# Mutating a minibinder against a ricin B lectin domain-containing protein

The target is a ricin B lectin domain-containing protein from Zophobas morio, possibly a single domain of it.

Target sequence: MTAPVVQSKACIYLCFLITFVSTQTCYDNKWFTIRSVSTGLAVDGRDPTAIMLKNFDGSIYQQWKFQLGSKSGSYNVMNRASGNVLDINADEKYVTTTPLGCLDWWQIWCVFGDGRIASWQGGNLKAENDYVFDGARLGISGDKINATITQAFVVEEYV

Starting minibinder sequence: MTEEEIEELEEQVREAYKEQFPDLNDEKMLQAAVKNLRIMALNGHEVDEDFIRELLTQVYRKLNR

Folding the sequences together gives this model.
Amino acid sequence: MTAPVVQSKACIYLCFLITFVSTQTCYDNKWFTIRSVSTGLAVDGRDPTAIMLKNFDGSIYQQWKFQLGSKSGSYNVMNRASGNVLDINADEKYVTTTPLGCLDWWQIWCVFGDGRIASWQGGNLKAENDYVFDGARLGISGDKINATITQAFVVEEYV
Amino acid sequence: MTEEEIEELEEQVREAYKEQFPDLNDEKMLQAAVKNLRIMALNGHEVDEDFIRELLTQVYRKLNR
């Protein structure tokens, strides 16, 4: 019996399309922005203890690299400025960045075609209380995944 | 998955905690592991004994970094 069917299949499908077209080296050479579909605000990594949505500025704090994660079809999401990867704090409430750890389940993310960016454990990246504004702190959804506009992101290559 | 099934898995986490960390009495760690088990089960992770032991290892590492 495979691991979480809904997340694994959706993650593998999206990641398979990305991975099938490109290898680890292709992703290692590209930087991406991650922006809220509803507002255009960018995921900003300048504060590793409190990852936030901020007005888009094109800085290296708002540029991310997707590296193959330890689970099939998953990624570590590395900030260009710090070299840290997206993580979830111990309370499972807020998103942070930390140095890449060995086999750390909380640093593994799946990107879906509907714009969800979900942790391996199943929570979707989202603004706290679903209130999307400049300075909104990022966390994860609870024990369910949904595809609402406030939890949808666009991942675009930064050129 | 029913609430009863999830509660049975949560009890398995508590039992595994006592087996894997018999001298540790860290209520915060135990509650974090139980919460994470519930999240993972509700999001479709297949939970067996090996998964639970690895979950406890991962929670321990995260809280002690």

All structures and binding outcomes here are predictions, with no measured affinities behind them.

## Leu55Gln

What happens when Leu55, in the binder's third helix, becomes glutamine?

Result: The variant is less likely to bind, by the model. Leu55 rests against the target's Trp105, whereas the glutamine variant cannot be placed reliably on the target. A polar amide is probably a poor substitute for a hydrocarbon fitted to the indole ring. The starting design remains the parent sequence, on which the next mutation is made.

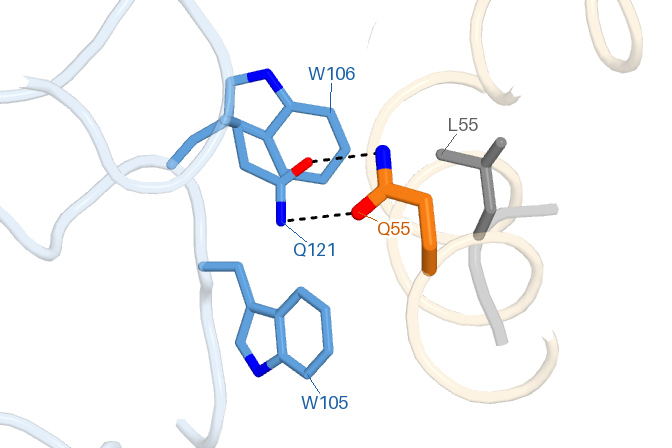
Leu55Gln near target Trp105, Trp106 and Gln121, with the old side chain gray, the new one orange and target residues blue. Each close-up shows one of several predicted models, with close polar atoms joined by dashes; only those that persist from model to model count as bonds in the text.

## Glu54Gln

Does it matter if the neighboring binder residue, Glu54, loses its charge?

Result: Glu54Gln is predicted to be tolerated, leaving the design about level with the parent sequence. Glutamate and glutamine both lie against target Trp105, which suggests that this contact depends on their shared shape more than on charge. The mutation is not kept.

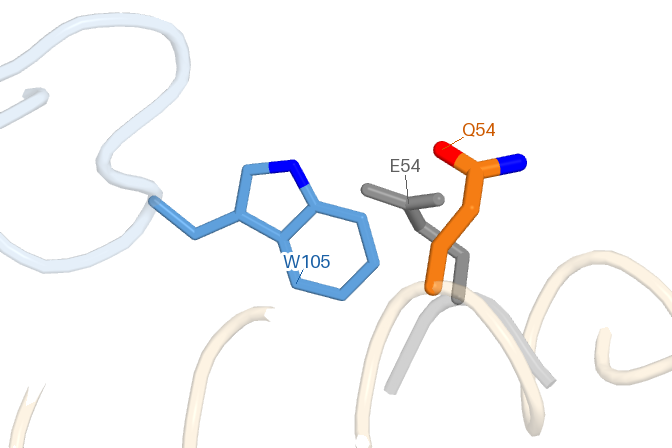
Glu54Gln beside target Trp105.

## Lys35His

How does histidine fare in place of Lys35, in the binder's second helix?

Result: The variant is about as likely to bind as the parent sequence, by the model. Lysine's hydrogen bond to the backbone of target Asp91 gives way to histidine's contact with target Glu92. One modest interaction seems to replace another, and Lys35 stays.

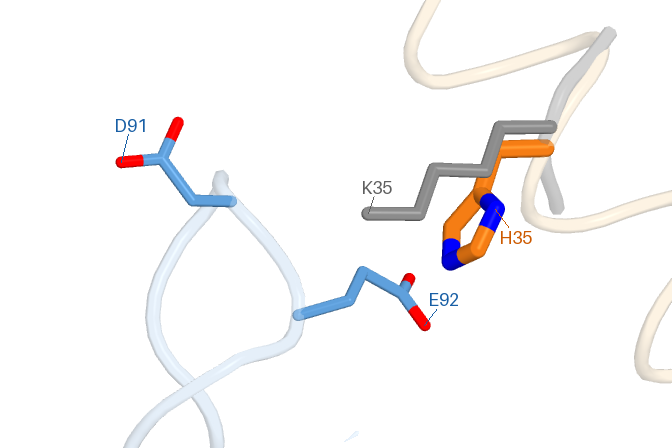
Lys35His with target Asp91 and Glu92.

## Ala32Tyr

What follows when the small Ala32, in the same binder helix, grows into tyrosine?

Result: The mutation is predicted to be advantageous. Alanine has no lasting contact with the target, while tyrosine reaches target Ala90 and Trp106 and hydrogen-bonds to the latter. Its ring plausibly covers unused surface while its hydroxyl supplies a polar partner. Ala32Tyr joins the parent sequence.

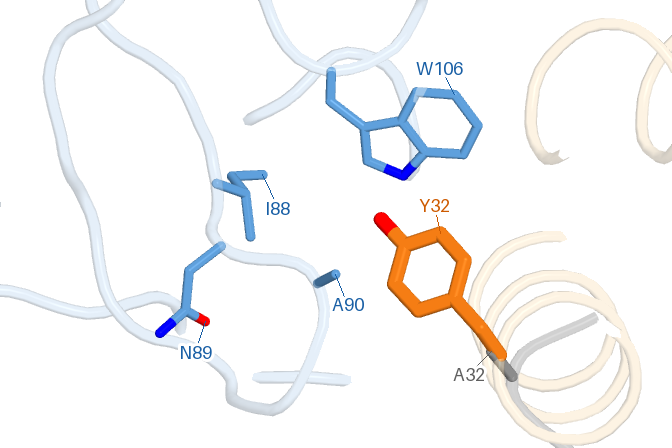
Ala32Tyr with target Ile88, Asn89, Ala90 and Trp106.

## Met40Asn

What is the effect of asparagine at Met40, further along the binder's second helix?

Result: This variant is a much poorer predicted binder. Methionine nestles against target Trp105 and Gln121; with asparagine, no dependable bound arrangement emerges. The shorter, polar side chain probably cannot supply the same nonpolar cover, so Met40 is retained.

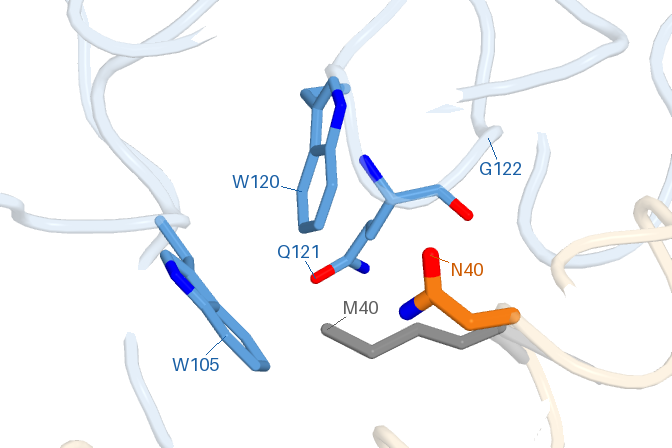
Met40Asn laid onto the parent sequence's pose, near target Trp105, Trp120 and Gln121.

## Met40Tyr

And if binder Met40 becomes tyrosine?

Result: The mutation is predicted to be severely damaging. The binder's placement is again uncertain, so no new contacts can be set against methionine's with target Trp105 and Gln121. As both a smaller and a larger replacement do badly, the site may favor a flexible chain with no polar tip. The parent sequence is unchanged.

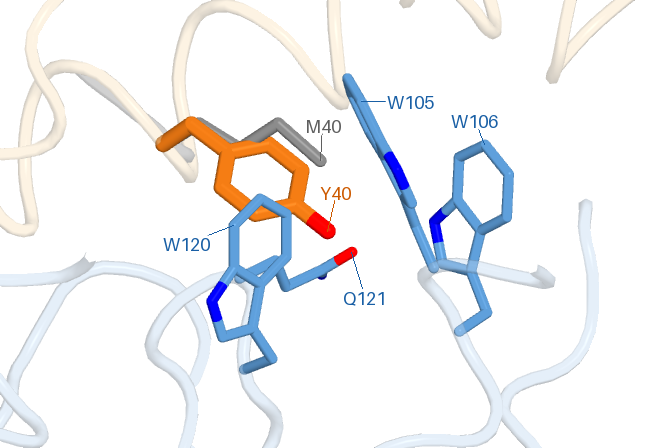
Met40Tyr superimposed on the parent sequence's pose, with target Trp105, Trp106, Trp120 and Gln121.

## Gln58Tyr

How does the design respond to tyrosine at Gln58, in the binder's third helix?

Result: It is far less likely to bind, by the model. Glutamine hydrogen-bonds to the backbone of target Leu103 while lying against Trp105 and Trp106. The tyrosine variant has no convincing docked position. A rigid ring probably cannot fit beside these tryptophans and reproduce the amide's bond, and Gln58 stays.

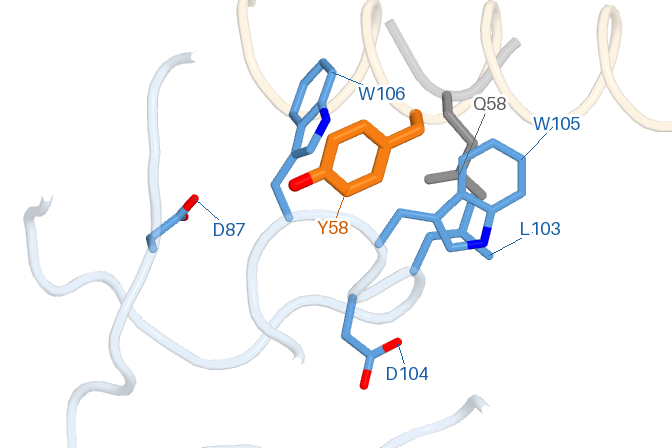
Gln58Tyr among target Leu103, Asp104, Trp105 and Trp106.

## Ile39Arg

What does exchanging Ile39 for arginine do in the binder's second helix?

Result: It gives a better predicted binder. Isoleucine only leans on target Gln121. Arginine forms a salt bridge with target Glu92, hydrogen-bonds to both the side chain and backbone of Gln121, and touches Gly122 and Asp143. A long, positive hydrogen-bond donor appears well suited to this polar, acidic patch.

Elsewhere, binder Met40 gains contact with target Trp120 and binder Gln58 bonds to the backbone of target Trp105, although binder Asn36 loses its hold on target Trp106. Ile39Arg is carried forward with Ala32Tyr.

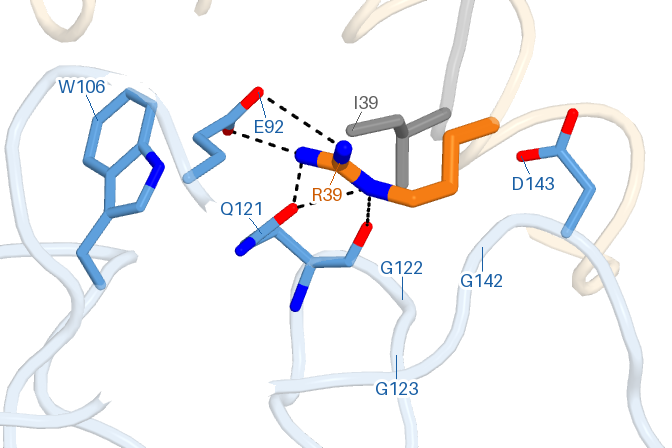
Ile39Arg with target Glu92, Gln121, Gly122 and Asp143.

## Leu55Val

How does valine, another nonpolar residue, compare with the binder's Leu55?

Result: By the model, the variant is much less likely to bind. Leucine meets target Trp105, but the valine variant yields no trustworthy complex. Valine is shorter and less favorable in a helix. Taken with Leu55Gln, this suggests that the position needs leucine's reach and shape as well as its nonpolar character. Leu55 remains.

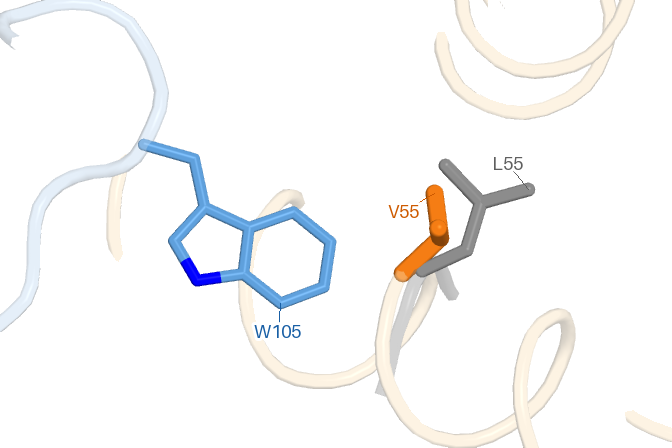
Leu55Val next to target Trp105.

## Gln58Trp

What comes of placing tryptophan at binder Gln58?

Result: The change is predicted to be highly damaging. In the current parent sequence, glutamine bonds to the backbones of target Leu103 and Trp105 and contacts Trp105 and Trp106. With tryptophan, the binding geometry is unresolved. Both aromatic replacements thus point to a need for a slim polar side chain, and Gln58 is kept.

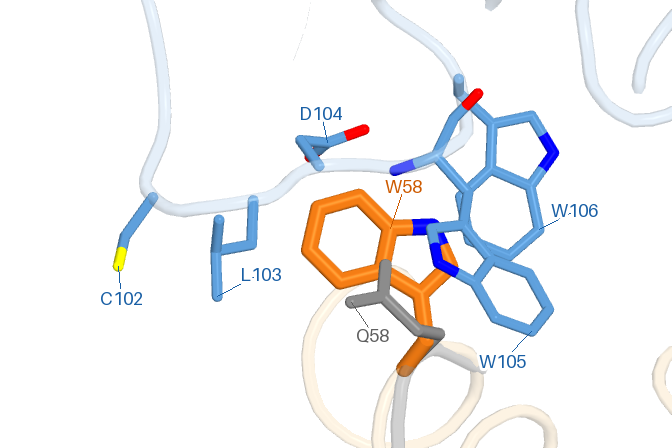
Gln58Trp overlaid on the parent sequence's pose, beside target Leu103, Trp105 and Trp106.

## Lys62Ile

What happens if Lys62, late in the binder's third helix, becomes isoleucine?

Result: The variant is a poorer predicted binder. Isoleucine preserves contact with target Trp106 but gives up lysine's salt bridge to Asp87 and hydrogen bond to the Ile88 backbone. Binder Arg39 and Gln58 also lose bonds to the target backbone.

New contacts from binder Tyr32, Asn36 and Phe51 to target tryptophans apparently do not compensate. The charged tip seems to matter, and the mutation is dropped.

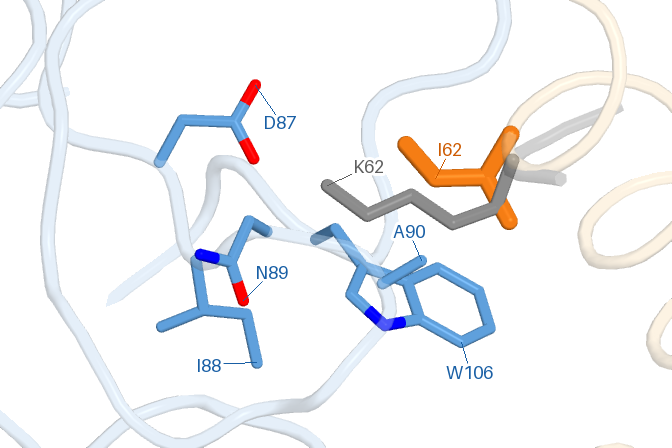
Lys62Ile with target Asp87, Ile88 and Trp106.

## Lys62Arg

What happens if binder Lys62 becomes arginine?

Result: This variant is more likely to bind, by the model. Arginine keeps lysine's interactions with target Asp87, Ile88 and Trp106 and adds a hydrogen bond to the Asn89 backbone. Its broad guanidinium group can serve several acceptors at once, which probably explains the gain.

Binder Tyr32 no longer rests on target Ala90, and binder Arg39 loses its bond to the backbone of target Gln121. Even so, Lys62Arg enters the parent sequence.

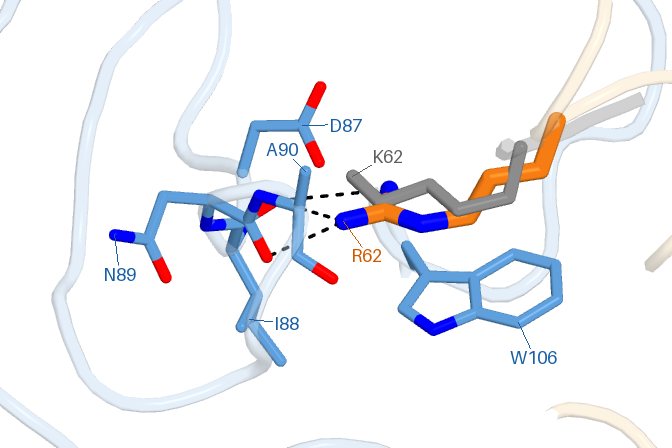
Lys62Arg with target Asp87, Ile88, Asn89 and Trp106.

## Met40Phe

How does phenylalanine, a ring without a hydroxyl, fare at binder Met40?

Result: The mutation is predicted to be damaging. Phenylalanine retains methionine's contacts with target Trp105 and Gln121 and adds Trp120, while binder Asn36 and Leu55 gain contact with target Trp106. However, binder Tyr32 loses its backbone bond to target Ala90 and its contact with Trp106, and binder Asn43 parts from target Ile145.

The stiff ring may unsettle its neighbors, consistent with a preference for flexible methionine, which stays.

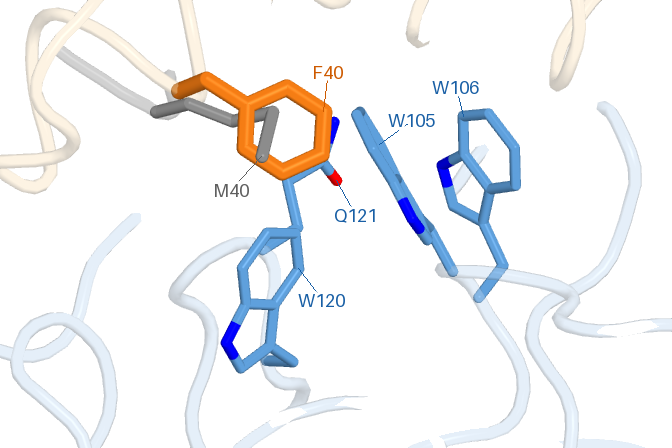
Met40Phe among target Trp105, Trp106, Trp120 and Gln121.

## Val13Leu

What is the effect of leucine at Val13, in the binder's first helix?

Result: The variant is a far poorer predicted binder. Neither residue makes sustained contact with the target. Binder Tyr32 loses its bond to the backbone of target Ala90, while binder Asn36 and Arg62 gain interactions with target Trp106 and Asp104, respectively.

These shifts do not explain so large a drop, though leucine might disturb the binder's own fold. Val13 is retained.

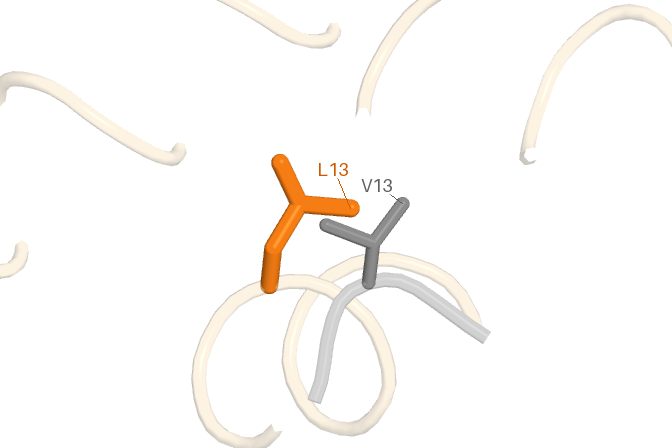
Val13Leu, with no target residue near enough to be drawn.

## Gly44Trp

What follows when Gly44, in the loop after the binder's second helix, becomes tryptophan?

Result: Binding becomes much less likely, by the model. Glycine has no stable target contact, whereas tryptophan touches target Phe112, Trp120 and Gly122 and bonds to the Trp120 backbone. Binder Lys35, Asn36 and Arg62 also gain interactions, but binder Tyr32 and Gln58 lose bonds to the target backbone, and binder Asn43 leaves target Ile145.

The contacts alone do not account for the outcome. Glycine may permit a turn that is strained with tryptophan, and it stays in the parent sequence.

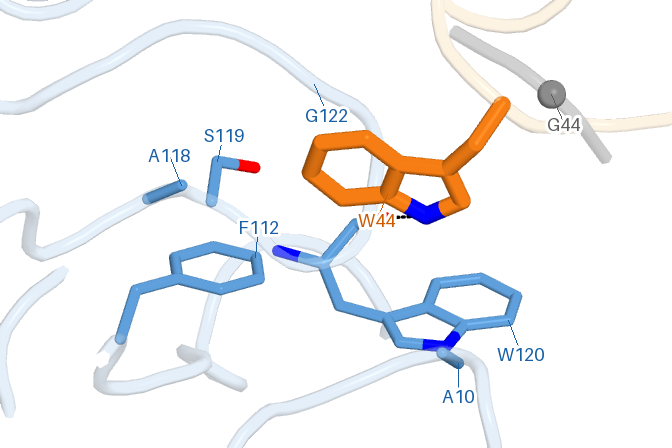
Gly44Trp near target Phe112, Trp120 and Gly122.

## Asn36Gln

Does it matter if Asn36, in the binder's second helix, is lengthened to glutamine?

Result: The longer amide makes a poorer predicted binder. It still hydrogen-bonds to target Glu92 and Gln121 and now touches Trp106, to which binder Tyr32 also gains a bond. Yet binder Lys35 loses its salt bridge to target Glu92, binder Arg39 its bond to target Gln121, and binder Asn43 its contact with target Ile145. The added length probably disturbs a shared polar network, so Asn36 is kept.

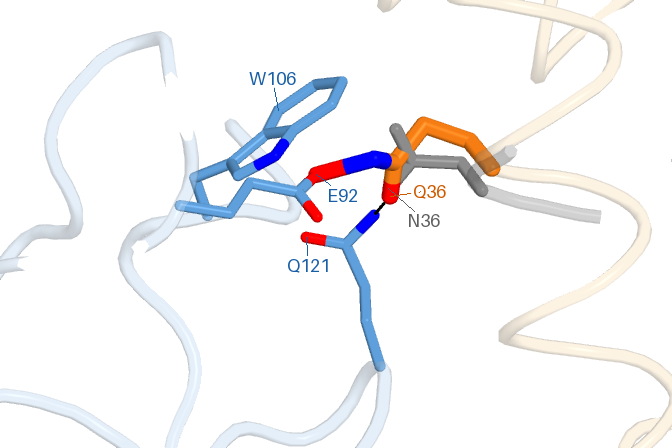
Asn36Gln with target Glu92, Trp106 and Gln121.

## Asn36Met

How does nonpolar methionine compare with the binder's Asn36?

Result: The mutation is predicted to be damaging. Methionine lies against target Trp106 and Gln121 but lacks asparagine's hydrogen bonds. Binder Lys35 and Arg39 lose the same interactions as with glutamine, and binder Tyr32 trades its bond to target Ala90 for bonds to Glu92 and Trp106. Both variants suggest that a short amide fits best, and Asn36 remains.

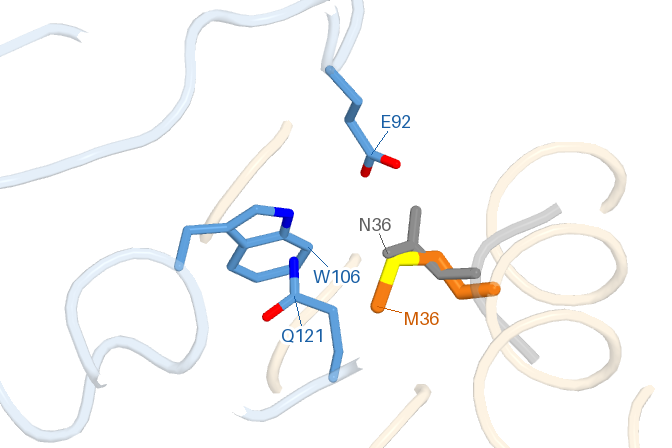
Asn36Met with target Glu92, Trp106 and Gln121.

## Ala32Tyr/Ile39Arg/Lys62Arg

The best design carries Ala32Tyr/Ile39Arg/Lys62Arg. By the model, it is far more likely to bind than the starting design, and its interface is predicted with confidence.

Final sequence: MTEEEIEELEEQVREAYKEQFPDLNDEKMLQYAVKNLRRMALNGHEVDEDFIRELLTQVYRRLNR

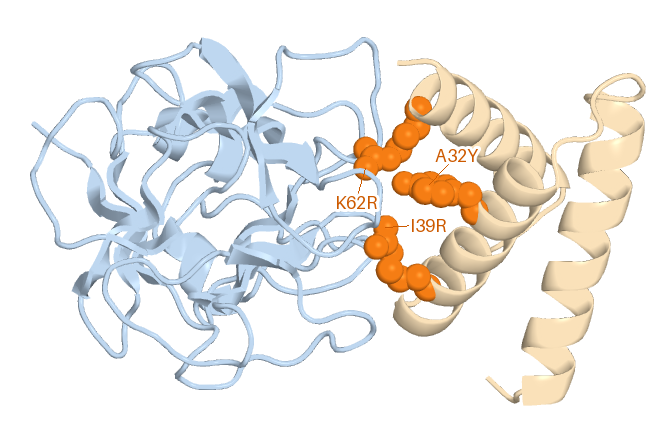
The final complex, with the target pale blue, the binder pale orange and the Ala32Tyr/Ile39Arg/Lys62Arg side chains as orange spheres.

## What this target wants from a binder

The predictions favor close-fitting cover for target Trp105 and Trp106. Binder Met40, Phe51 and Leu55 meet the first, and binder Tyr32, Val59 and Arg62 the second. Among the residues tried, flexible methionine is preferred at 40, leucine at 55 and tyrosine at 32. Position 58 favors glutamine, which touches both tryptophans while bonding to the target backbone.

Around this center, the predictions favor arginine at binder positions 39 and 62, pairing with target Glu92 and Asp87 and donating hydrogen bonds nearby. A short asparagine at 36 suits target Glu92 and Gln121. Binder positions 35 and 54 appear more forgiving, each tolerating the replacement tried.

The changes to avoid in the binder are aromatic rings at 40 or 58, shorter or polar residues at 40 or 55, longer ones at 36, and loss of the charged tip at 62. Val13 and Gly44 are also best left alone, although neither holds the target directly: a mutation can add contacts and still give a poorer predicted binder.